# Substitutions in a nanobody modelled against a bacterial transcriptional regulator

The target was a bacterial transcriptional regulator, possibly a single domain of it: MGFVSKEKFAVEVGKRIKKYREEAGMSQEELAHKCEMYRTYIGHLENGRYSPSAYILMKIAKSLKTPIQNLYP

The starting binder was a nanobody (VHH): QVQLVESGGGLVQPGGSLRLSCAASGSISSFNAVGWYRQAPGEQRESVASMDSDGSTDYADSVKGRFTISRDNAKNTVALQMNSLKPEDTAVYYCHAERYTSSDYSAYWGQGTQVTVSS

The predicted pose of the binder on its target:
Amino acid sequence: MGFVSKEKFAVEVGKRIKKYREEAGMSQEELAHKCEMYRTYIGHLENGRYSPSAYILMKIAKSLKTPIQNLYP
Amino acid sequence: QVQLVESGGGLVQPGGSLRLSCAASGSISSFNAVGWYRQAPGEQRESVASMDSDGSTDYADSVKGRFTISRDNAKNTVALQMNSLKPEDTAVYYCHAERYTSSDYSAYWGQGTQVTVSS
Repeated sequence: MGFVSKEKFAVEVGKRIKKYREEAGMSQEELAHKCEMYRTYIGHLENGRYSPSAYILMKIAKSLKTPIQNLYP
Repeated sequence: QVQLVESGGGLVQPGGSLRLSCAASGSISSFNAVGWYRQAPGEQRESVASMDSDGSTDYADSVKGRFTISRDNAKNTVALQMNSLKPEDTAVYYCHAERYTSSDYSAYWGQGTQVTVSS
């Protein structure tokens, strides 16, 4: 069984970030503020343009109040 | 190494104006976003204003219409023009920048400059 590509991984992580952000009723700007990031970076992550580090995912998961495993495919 | 240095803070009366400036040791155009956060005593640090590499800006609702962020690539600075200042704007203001690639993310912070709005 092979590994998914980094590009497919980034897309799936981004979809999960968006899903849980919308379920929490947060705008991209609100999530970015809680993470001490700018909205544009959150948008790029959600669109699968970047693979966040484990640390970045931890900050996002904490800000969304969701277990970090929900953000991993 | 990236260093960000703020200047322009001070004491001002309500309704007054201040202009903060942030000088970067590296090229400011290399950042994906630059901007300002502030932190009042006993509070969490909050975003105030930001500008991305294509010039799009974002402002906190509490400062819209009163604060303007600008960038001068020739001088390698980012500035925050603060007009109609209120006591609730009293805080330490931090220059903040982001740089990211497909696999790496870095954030940079200045040391902060105090803004005090008091009669």

The site comprised the target's helical residues Lys6, Glu7, Ala10, Glu29, His33, Arg39 to Tyr41, His44 and Ile56, together with loop residues Glu36 to Tyr38, Gly48 to Ser51, and Ser53. All structures and effects on binding were computed, not measured. Numbering is sequential along each chain and follows no antibody scheme. Every substitution was made in the binder, and each variant was compared with the parent, the best design at that point. The starting nanobody had no reliably modelled binding position.

## Round 1

What Val34 to Met, Tyr100 to Trp and Ser102 to Trp did, in essence, was boost predicted binding. A defined complex emerged. In CDR3, Trp100 lay against target Thr40, Tyr41, His44 and Tyr50. Trp102 covered target Lys6, Glu7, Ala10, Arg49, Tyr50 and Ser51, forming a main-chain hydrogen bond with the last. Met34, in CDR1, only grazed target Tyr38. The broad indole rings plausibly supplied the missing contact surface, although no substitution was tested alone. All three were carried forward.

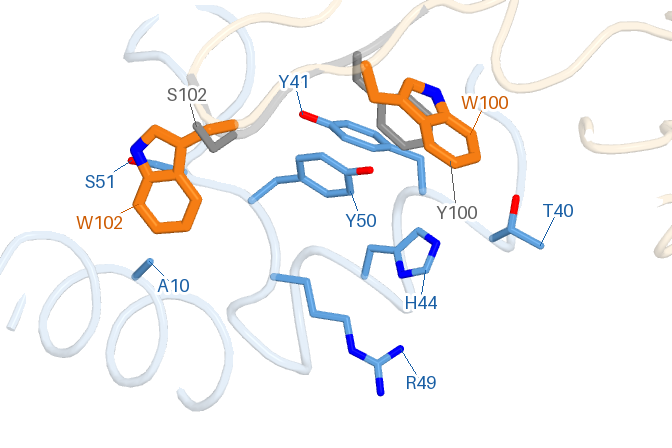
Ser102 to Trp and Tyr100 to Trp near target Tyr41, His44 and Tyr50, with old side chains in gray, new ones in orange and target residues in blue. Throughout, dashed lines are the polar contacts of just the one model drawn; some don't hold up in repeat predictions, and the text doesn't count them.

## Round 2

For the variant combining Met34 to Val with Thr101 to Pro, binding probably deteriorated. Before and after, position 34 only brushed target Tyr38, and position 101 target Tyr50. Other contacts shifted around target His33 and Glu36, but did not explain the decline.

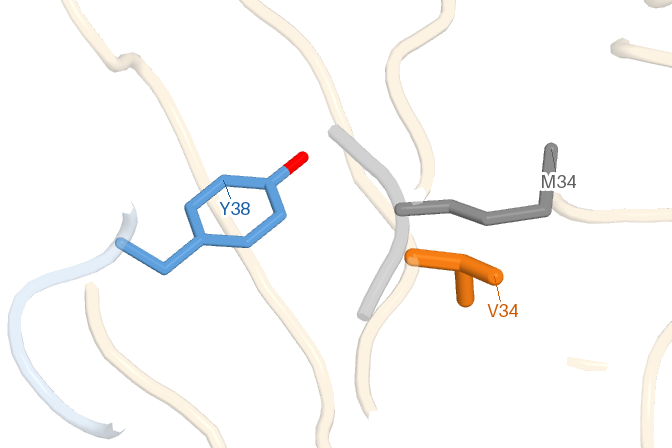
Met34 to Val beside target Tyr38.

## Round 3

Once the binder acquired Ser50 to Tyr, Glu98 to Gln and Ser103 to Thr, the complex was expected to be far less stable. No dependable pose remained. In the parent, Ser50 of CDR2 and Glu98 of CDR3 both met target Tyr38, while Ser103 skimmed target Ser51. A bulky ring at position 50 may have crowded Tyr38.

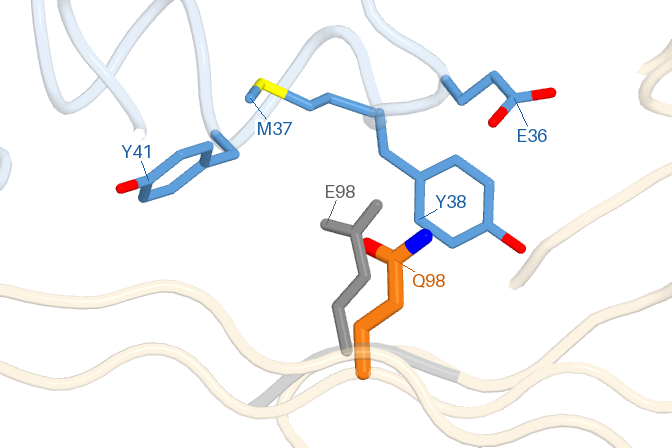
Glu98 to Gln with target Glu36, Met37, Tyr38 and Tyr41.

## Round 4

Checked in silico, Glu98 to Gln with Trp102 to Pro looked like a major downgrade. The binder could no longer be placed reliably. Glu98 had touched target Met37 and hydrogen-bonded to the backbone of target Tyr38. Removing the Trp102 ring, which reached from target Lys6 to Ser51, was the more drastic change, though not an isolated one.

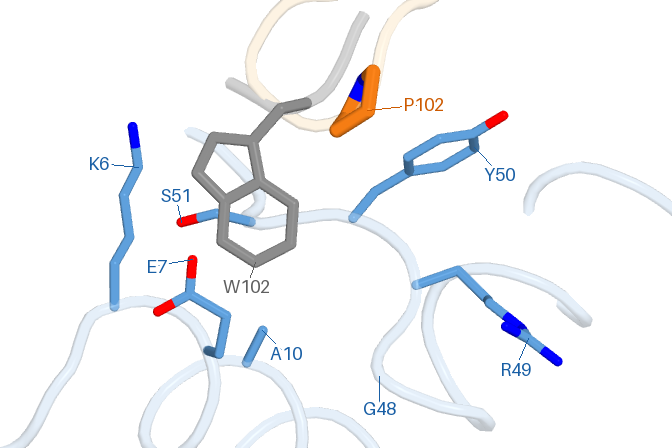
Trp102 to Pro with target Lys6, Glu7, Ala10 and Gly48 to Ser51.

## Round 5

Met34 to Ile with His96 to Ile seemed to diminish predicted affinity. The pose became uncertain. Met34 had made little contact, but His96 in CDR3 had both rested on and hydrogen-bonded to target Tyr38, a site perhaps better suited to a polar ring than to a branched aliphatic group.

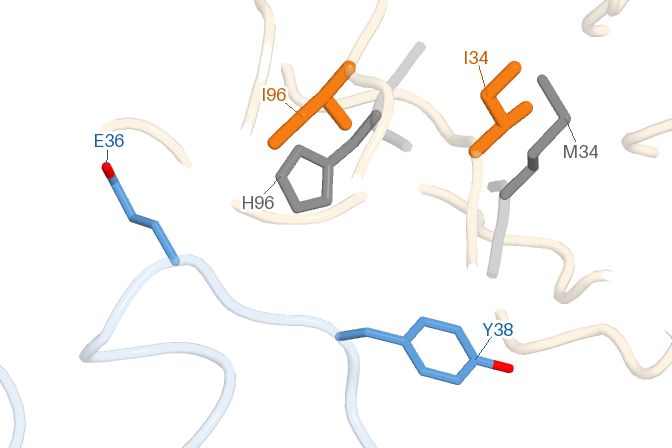
His96 to Ile and Met34 to Ile near target Glu36 and Tyr38.

## Round 6

The effect of Glu98 to Gln with Tyr105 to Leu was a large gain in predicted binding. Glu98 had bonded to the backbone of target Tyr38, whereas Gln98 bonded to that of target Glu36 and still touched Tyr38. An amide can donate a hydrogen bond and avoids placing negative charge near Glu36. Leu105 in CDR3 kept the tyrosine's contacts with target Met37, Tyr41 and Ile56, perhaps fitting this hydrophobic patch more snugly. Framework Arg45 also gained a salt bridge to target Glu36, while framework Tyr37 lost contacts.

Both substitutions were retained. Since Gln98 had also appeared in two much poorer variants, its value could not be separated from its companions.

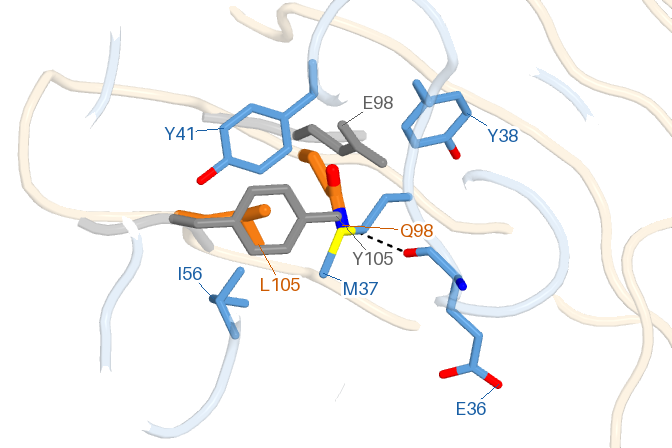
Tyr105 to Leu and Glu98 to Gln with target Glu36 to Tyr38, Tyr41 and Ile56.

## Round 7

With Gly35 to Trp and Trp100 to Glu, binding probably deteriorated sharply. No credible arrangement was found. The backbone of Gly35 in CDR1 had hydrogen-bonded to target Tyr38, likely leaving little room for an indole. Glutamate, meanwhile, put a charge where Trp100 had lain among target Tyr38, Tyr41, His44 and Tyr50.

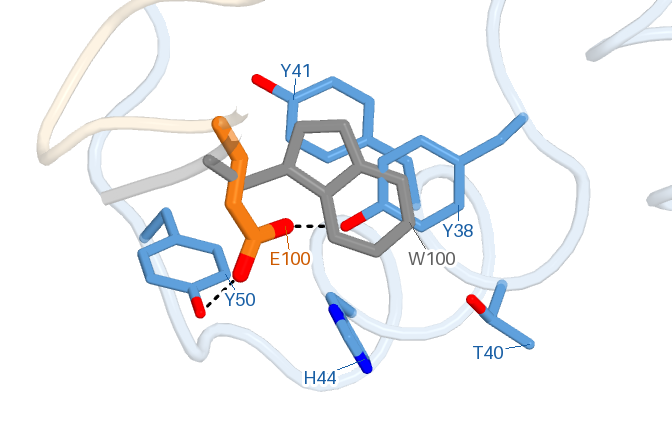
Trp100 to Glu with target Tyr38, Thr40, Tyr41, His44 and Tyr50.

## Round 8

Given Asp54 to Glu and Leu105 to Ser, the modelled complex was far less stable. Asp54 in CDR2 had formed a salt bridge with target Arg39, but the longer glutamate found no lasting partner. Ser105 still reached target Tyr41 and Ile56 but lost Met37, consistent with a small polar group underfilling that patch. A new bridge from binder Asp58 to Arg39 evidently did not compensate.

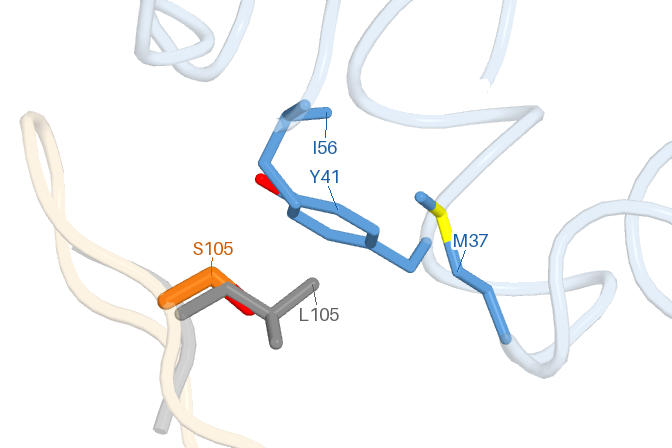
Leu105 to Ser with target Met37, Tyr41 and Ile56.

## Round 9

In silico, Ser53 to Val with Trp100 to Phe looked like a severe downgrade. The binding position was no longer well defined. Valine lacked the hydroxyl of CDR2 Ser53, which had hydrogen-bonded to target Thr40, and phenylfocused contact at position 100 offered less surface than an indole for the target's aromatic cluster. Either loss could have been responsible.

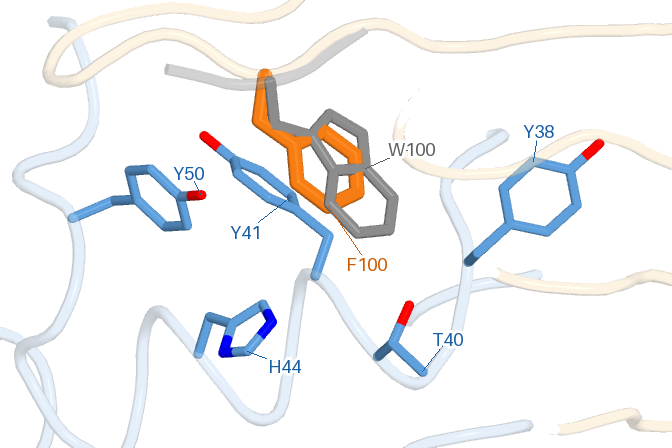
Trp100 to Phe with target Tyr38, Thr40, Tyr41, His44 and Tyr50.

## Round 10

Gly35 to Ala alone appeared to diminish predicted affinity greatly. The backbone hydrogen bond to target Tyr38 survived and the new methyl touched that residue, but binder Asp52 lost a hydrogen bond to target Thr40, and binder Asp58 traded target Glu29 for Arg39. Even one added carbon apparently disturbed the neighbouring fit.

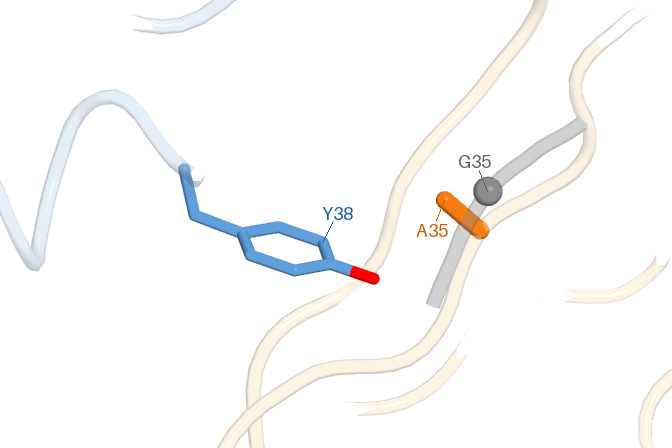
Gly35 to Ala beside target Tyr38.

## Round 11

What Ser56 to Arg did was reduce predicted binding. This CDR2 serine had hydrogen-bonded to target Arg39. Its replacement brought two positive charges together, suggesting repulsion, and binder Asp52 ceased to pack against target Thr40.

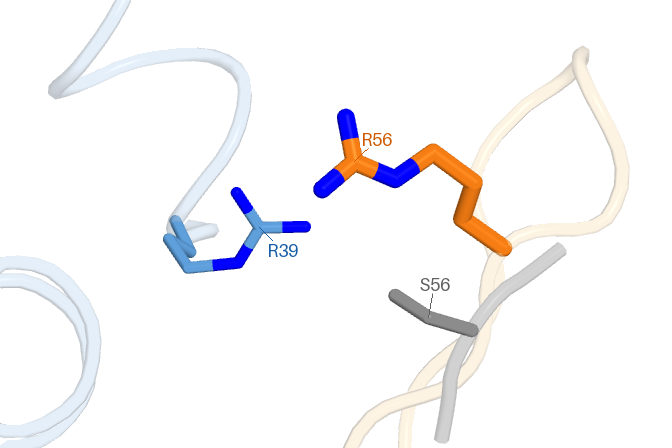
Ser56 to Arg beside target Arg39.

## Round 12

For the variant carrying Ser56 to Glu, Asp58 to Glu and Leu105 to Ile, binding probably fell steeply. Despite its complementary charge, Glu56 lost the serine's contact with target Arg39. Glu58 in CDR2 bridged to Arg39 but stayed near the like-charged target Glu29. Ile105 kept leucine's three partners. These mixed changes did not clearly explain so large a decline.

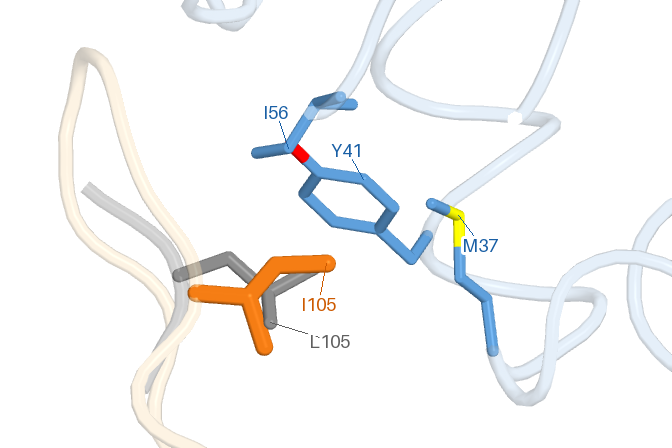
Leu105 to Ile with target Met37, Tyr41 and Ile56.

## Round 13

When the binder acquired Ala33 to Phe, Asp54 to Tyr and His96 to Met, the complex was expected to be much less stable. Its geometry could not be settled. Ala33 in CDR1 and His96 had both contacted target Tyr38, where phenylalanine may have been too large and methionine lacked histidine's polar ring. Tyr54 could not reproduce the salt bridge to target Arg39.

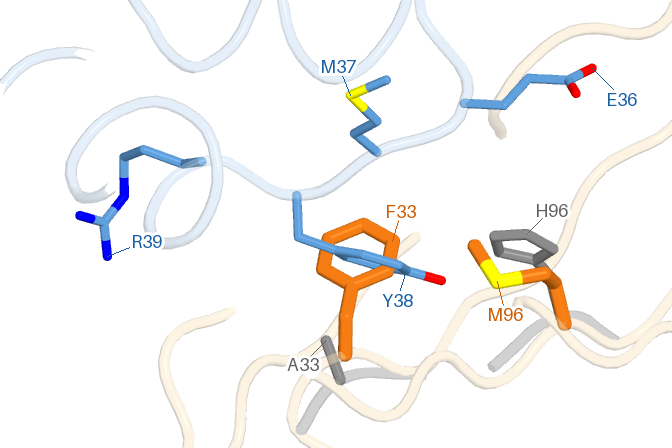
Ala33 to Phe and His96 to Met, overlaid on the parent's pose, with target Glu36 to Arg39.

## Round 14

Assessed in silico, Met34 to Gln with Trp100 to Asn looked like a substantial downgrade. No trustworthy pose resulted. Met34 had scarcely touched target Tyr38, so the likelier cause was that a small amide could not replace Trp100 among the target's aromatic rings.

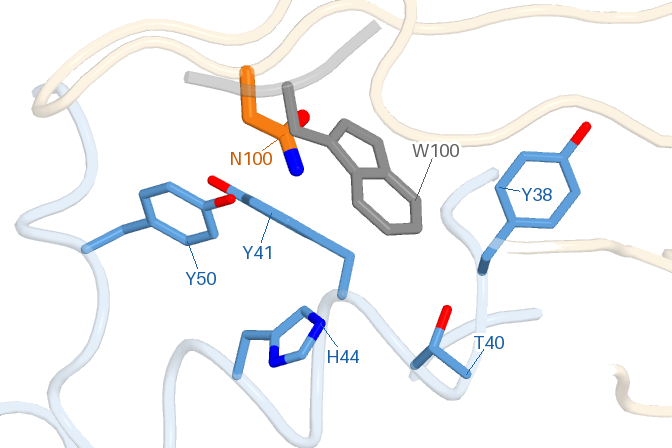
Trp100 to Asn with target Tyr38, Thr40, Tyr41, His44 and Tyr50.

## Round 15

Asp54 to Ser with Gln98 to Val seemed to weaken predicted affinity markedly. Ser54 lost the salt bridge to target Arg39. Val98 still touched target Tyr38 but lacked the amide for bonding to the backbone of target Glu36. Binder Trp100 also lost contact with Tyr38, suggesting a wider disturbance.

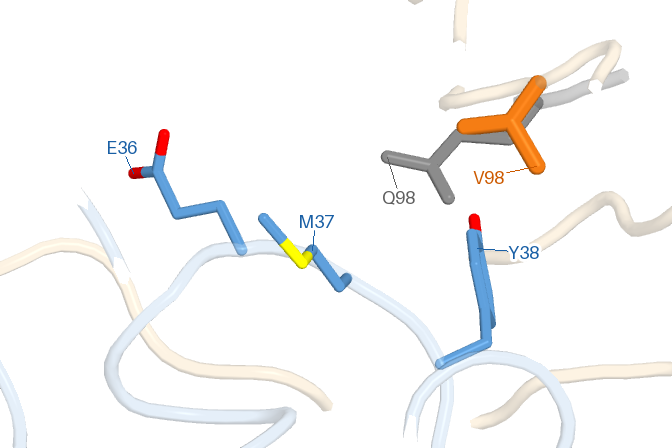
Gln98 to Val with target Glu36, Met37 and Tyr38.

## Round 16

The effect of Ser56 to Lys with Trp102 to Pro was a large drop in predicted binding. Lys56 gave up the hydrogen bond to target Arg39 and hardly reached it. Pro102 kept the main-chain bond to target Ser51 but packed only against target Tyr50, suggesting that the indole's wide coverage had mattered beyond that bond.

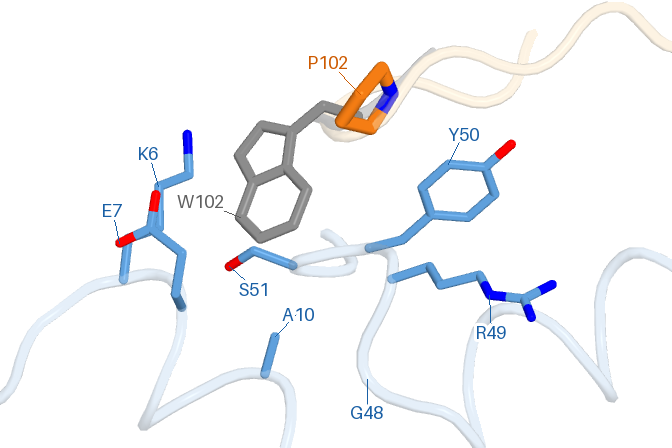
Trp102 to Pro with target Lys6, Glu7, Ala10 and Gly48 to Ser51.

## Round 17

For the Asp58 to Pro variant, binding probably improved. Aspartate had lain against target Glu29, pairing two negative charges. Proline kept the contact without the charge, which most simply explained the gain, although backbone stiffening may have contributed. Pro58 was carried forward.

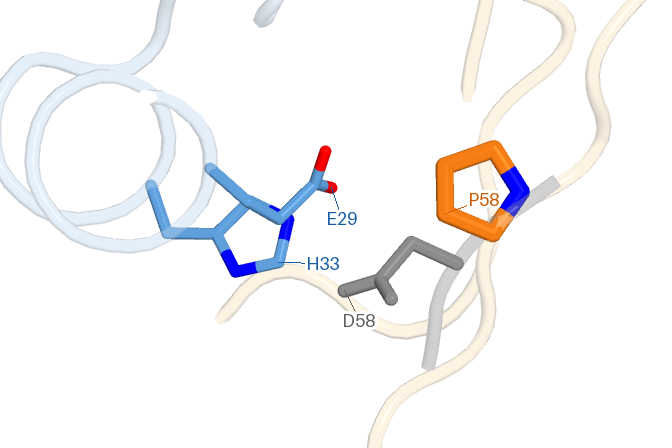
Asp58 to Pro near target Glu29 and His33.

## Round 18

Once the binder acquired Ser50 to Asp and Asp104 to Glu, the complex was expected to be more stable. Asp50 kept serine's contact with target Tyr38 and added a hydrogen bond to target His33, as did framework Ser47. Position 104 in CDR3 had no persistent partner in either form, so the compact hydrogen-bond acceptor at 50 was the likelier contributor. Both substitutions were retained.

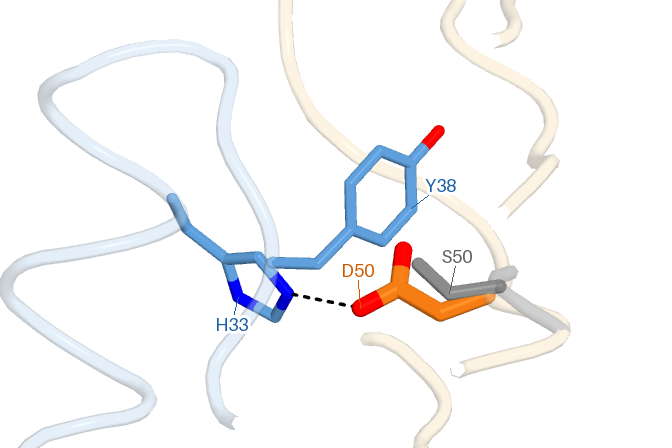
Ser50 to Asp with target His33 and Tyr38.

## Round 19

Checked in silico, Gly35 to Val looked like a major downgrade. The pose became unreliable. Glycine's backbone had bonded to target Tyr38, and, as with alanine, a side chain here probably obstructed that close approach.

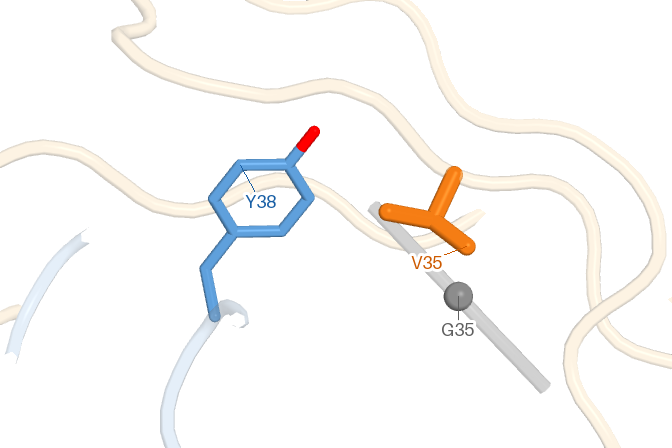
Gly35 to Val beside target Tyr38.

## The resulting design and the target's preferences

The best design came from round 18. It had a confidently modelled interface and was predicted to bind far better than the starting nanobody: QVQLVESGGGLVQPGGSLRLSCAASGSISSFNAMGWYRQAPGEQRESVADMDSDGSTPYADSVKGRFTISRDNAKNTVALQMNSLKPEDTAVYYCHAQRWTWSELSAYWGQGTQVTVSS

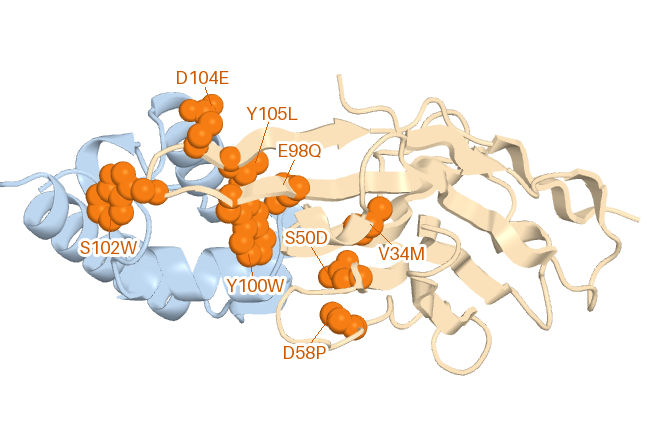
The whole final complex, with the target in pale blue, the binder in pale orange and side chains differing from the start as orange spheres.

The predictions favored a close fit around target Tyr38, which met binder Ala33, Gly35, Asp50, Asp52, His96, Gln98 and Trp100. They favored tryptophan at binder position 100 for the target's aromatic cluster and at 102 for the surface around target Ala10 and Tyr50, with leucine at 105 against target Met37, Tyr41 and Ile56.

Around these contacts, they favored short polar groups: binder Asp52, Ser53 and Asp54 facing target Arg39 and Thr40, and binder Ser47 and Asp50 facing target His33. Target Glu36 was met by binder Gln98 and Arg45, and target Glu29 by the uncharged binder Pro58.

Single substitutions argued against a side chain at binder position 35, positive charge at 56 and negative charge at 58. Less directly, combined substitutions argued against shrinking either tryptophan or replacing binder Asp54 or His96.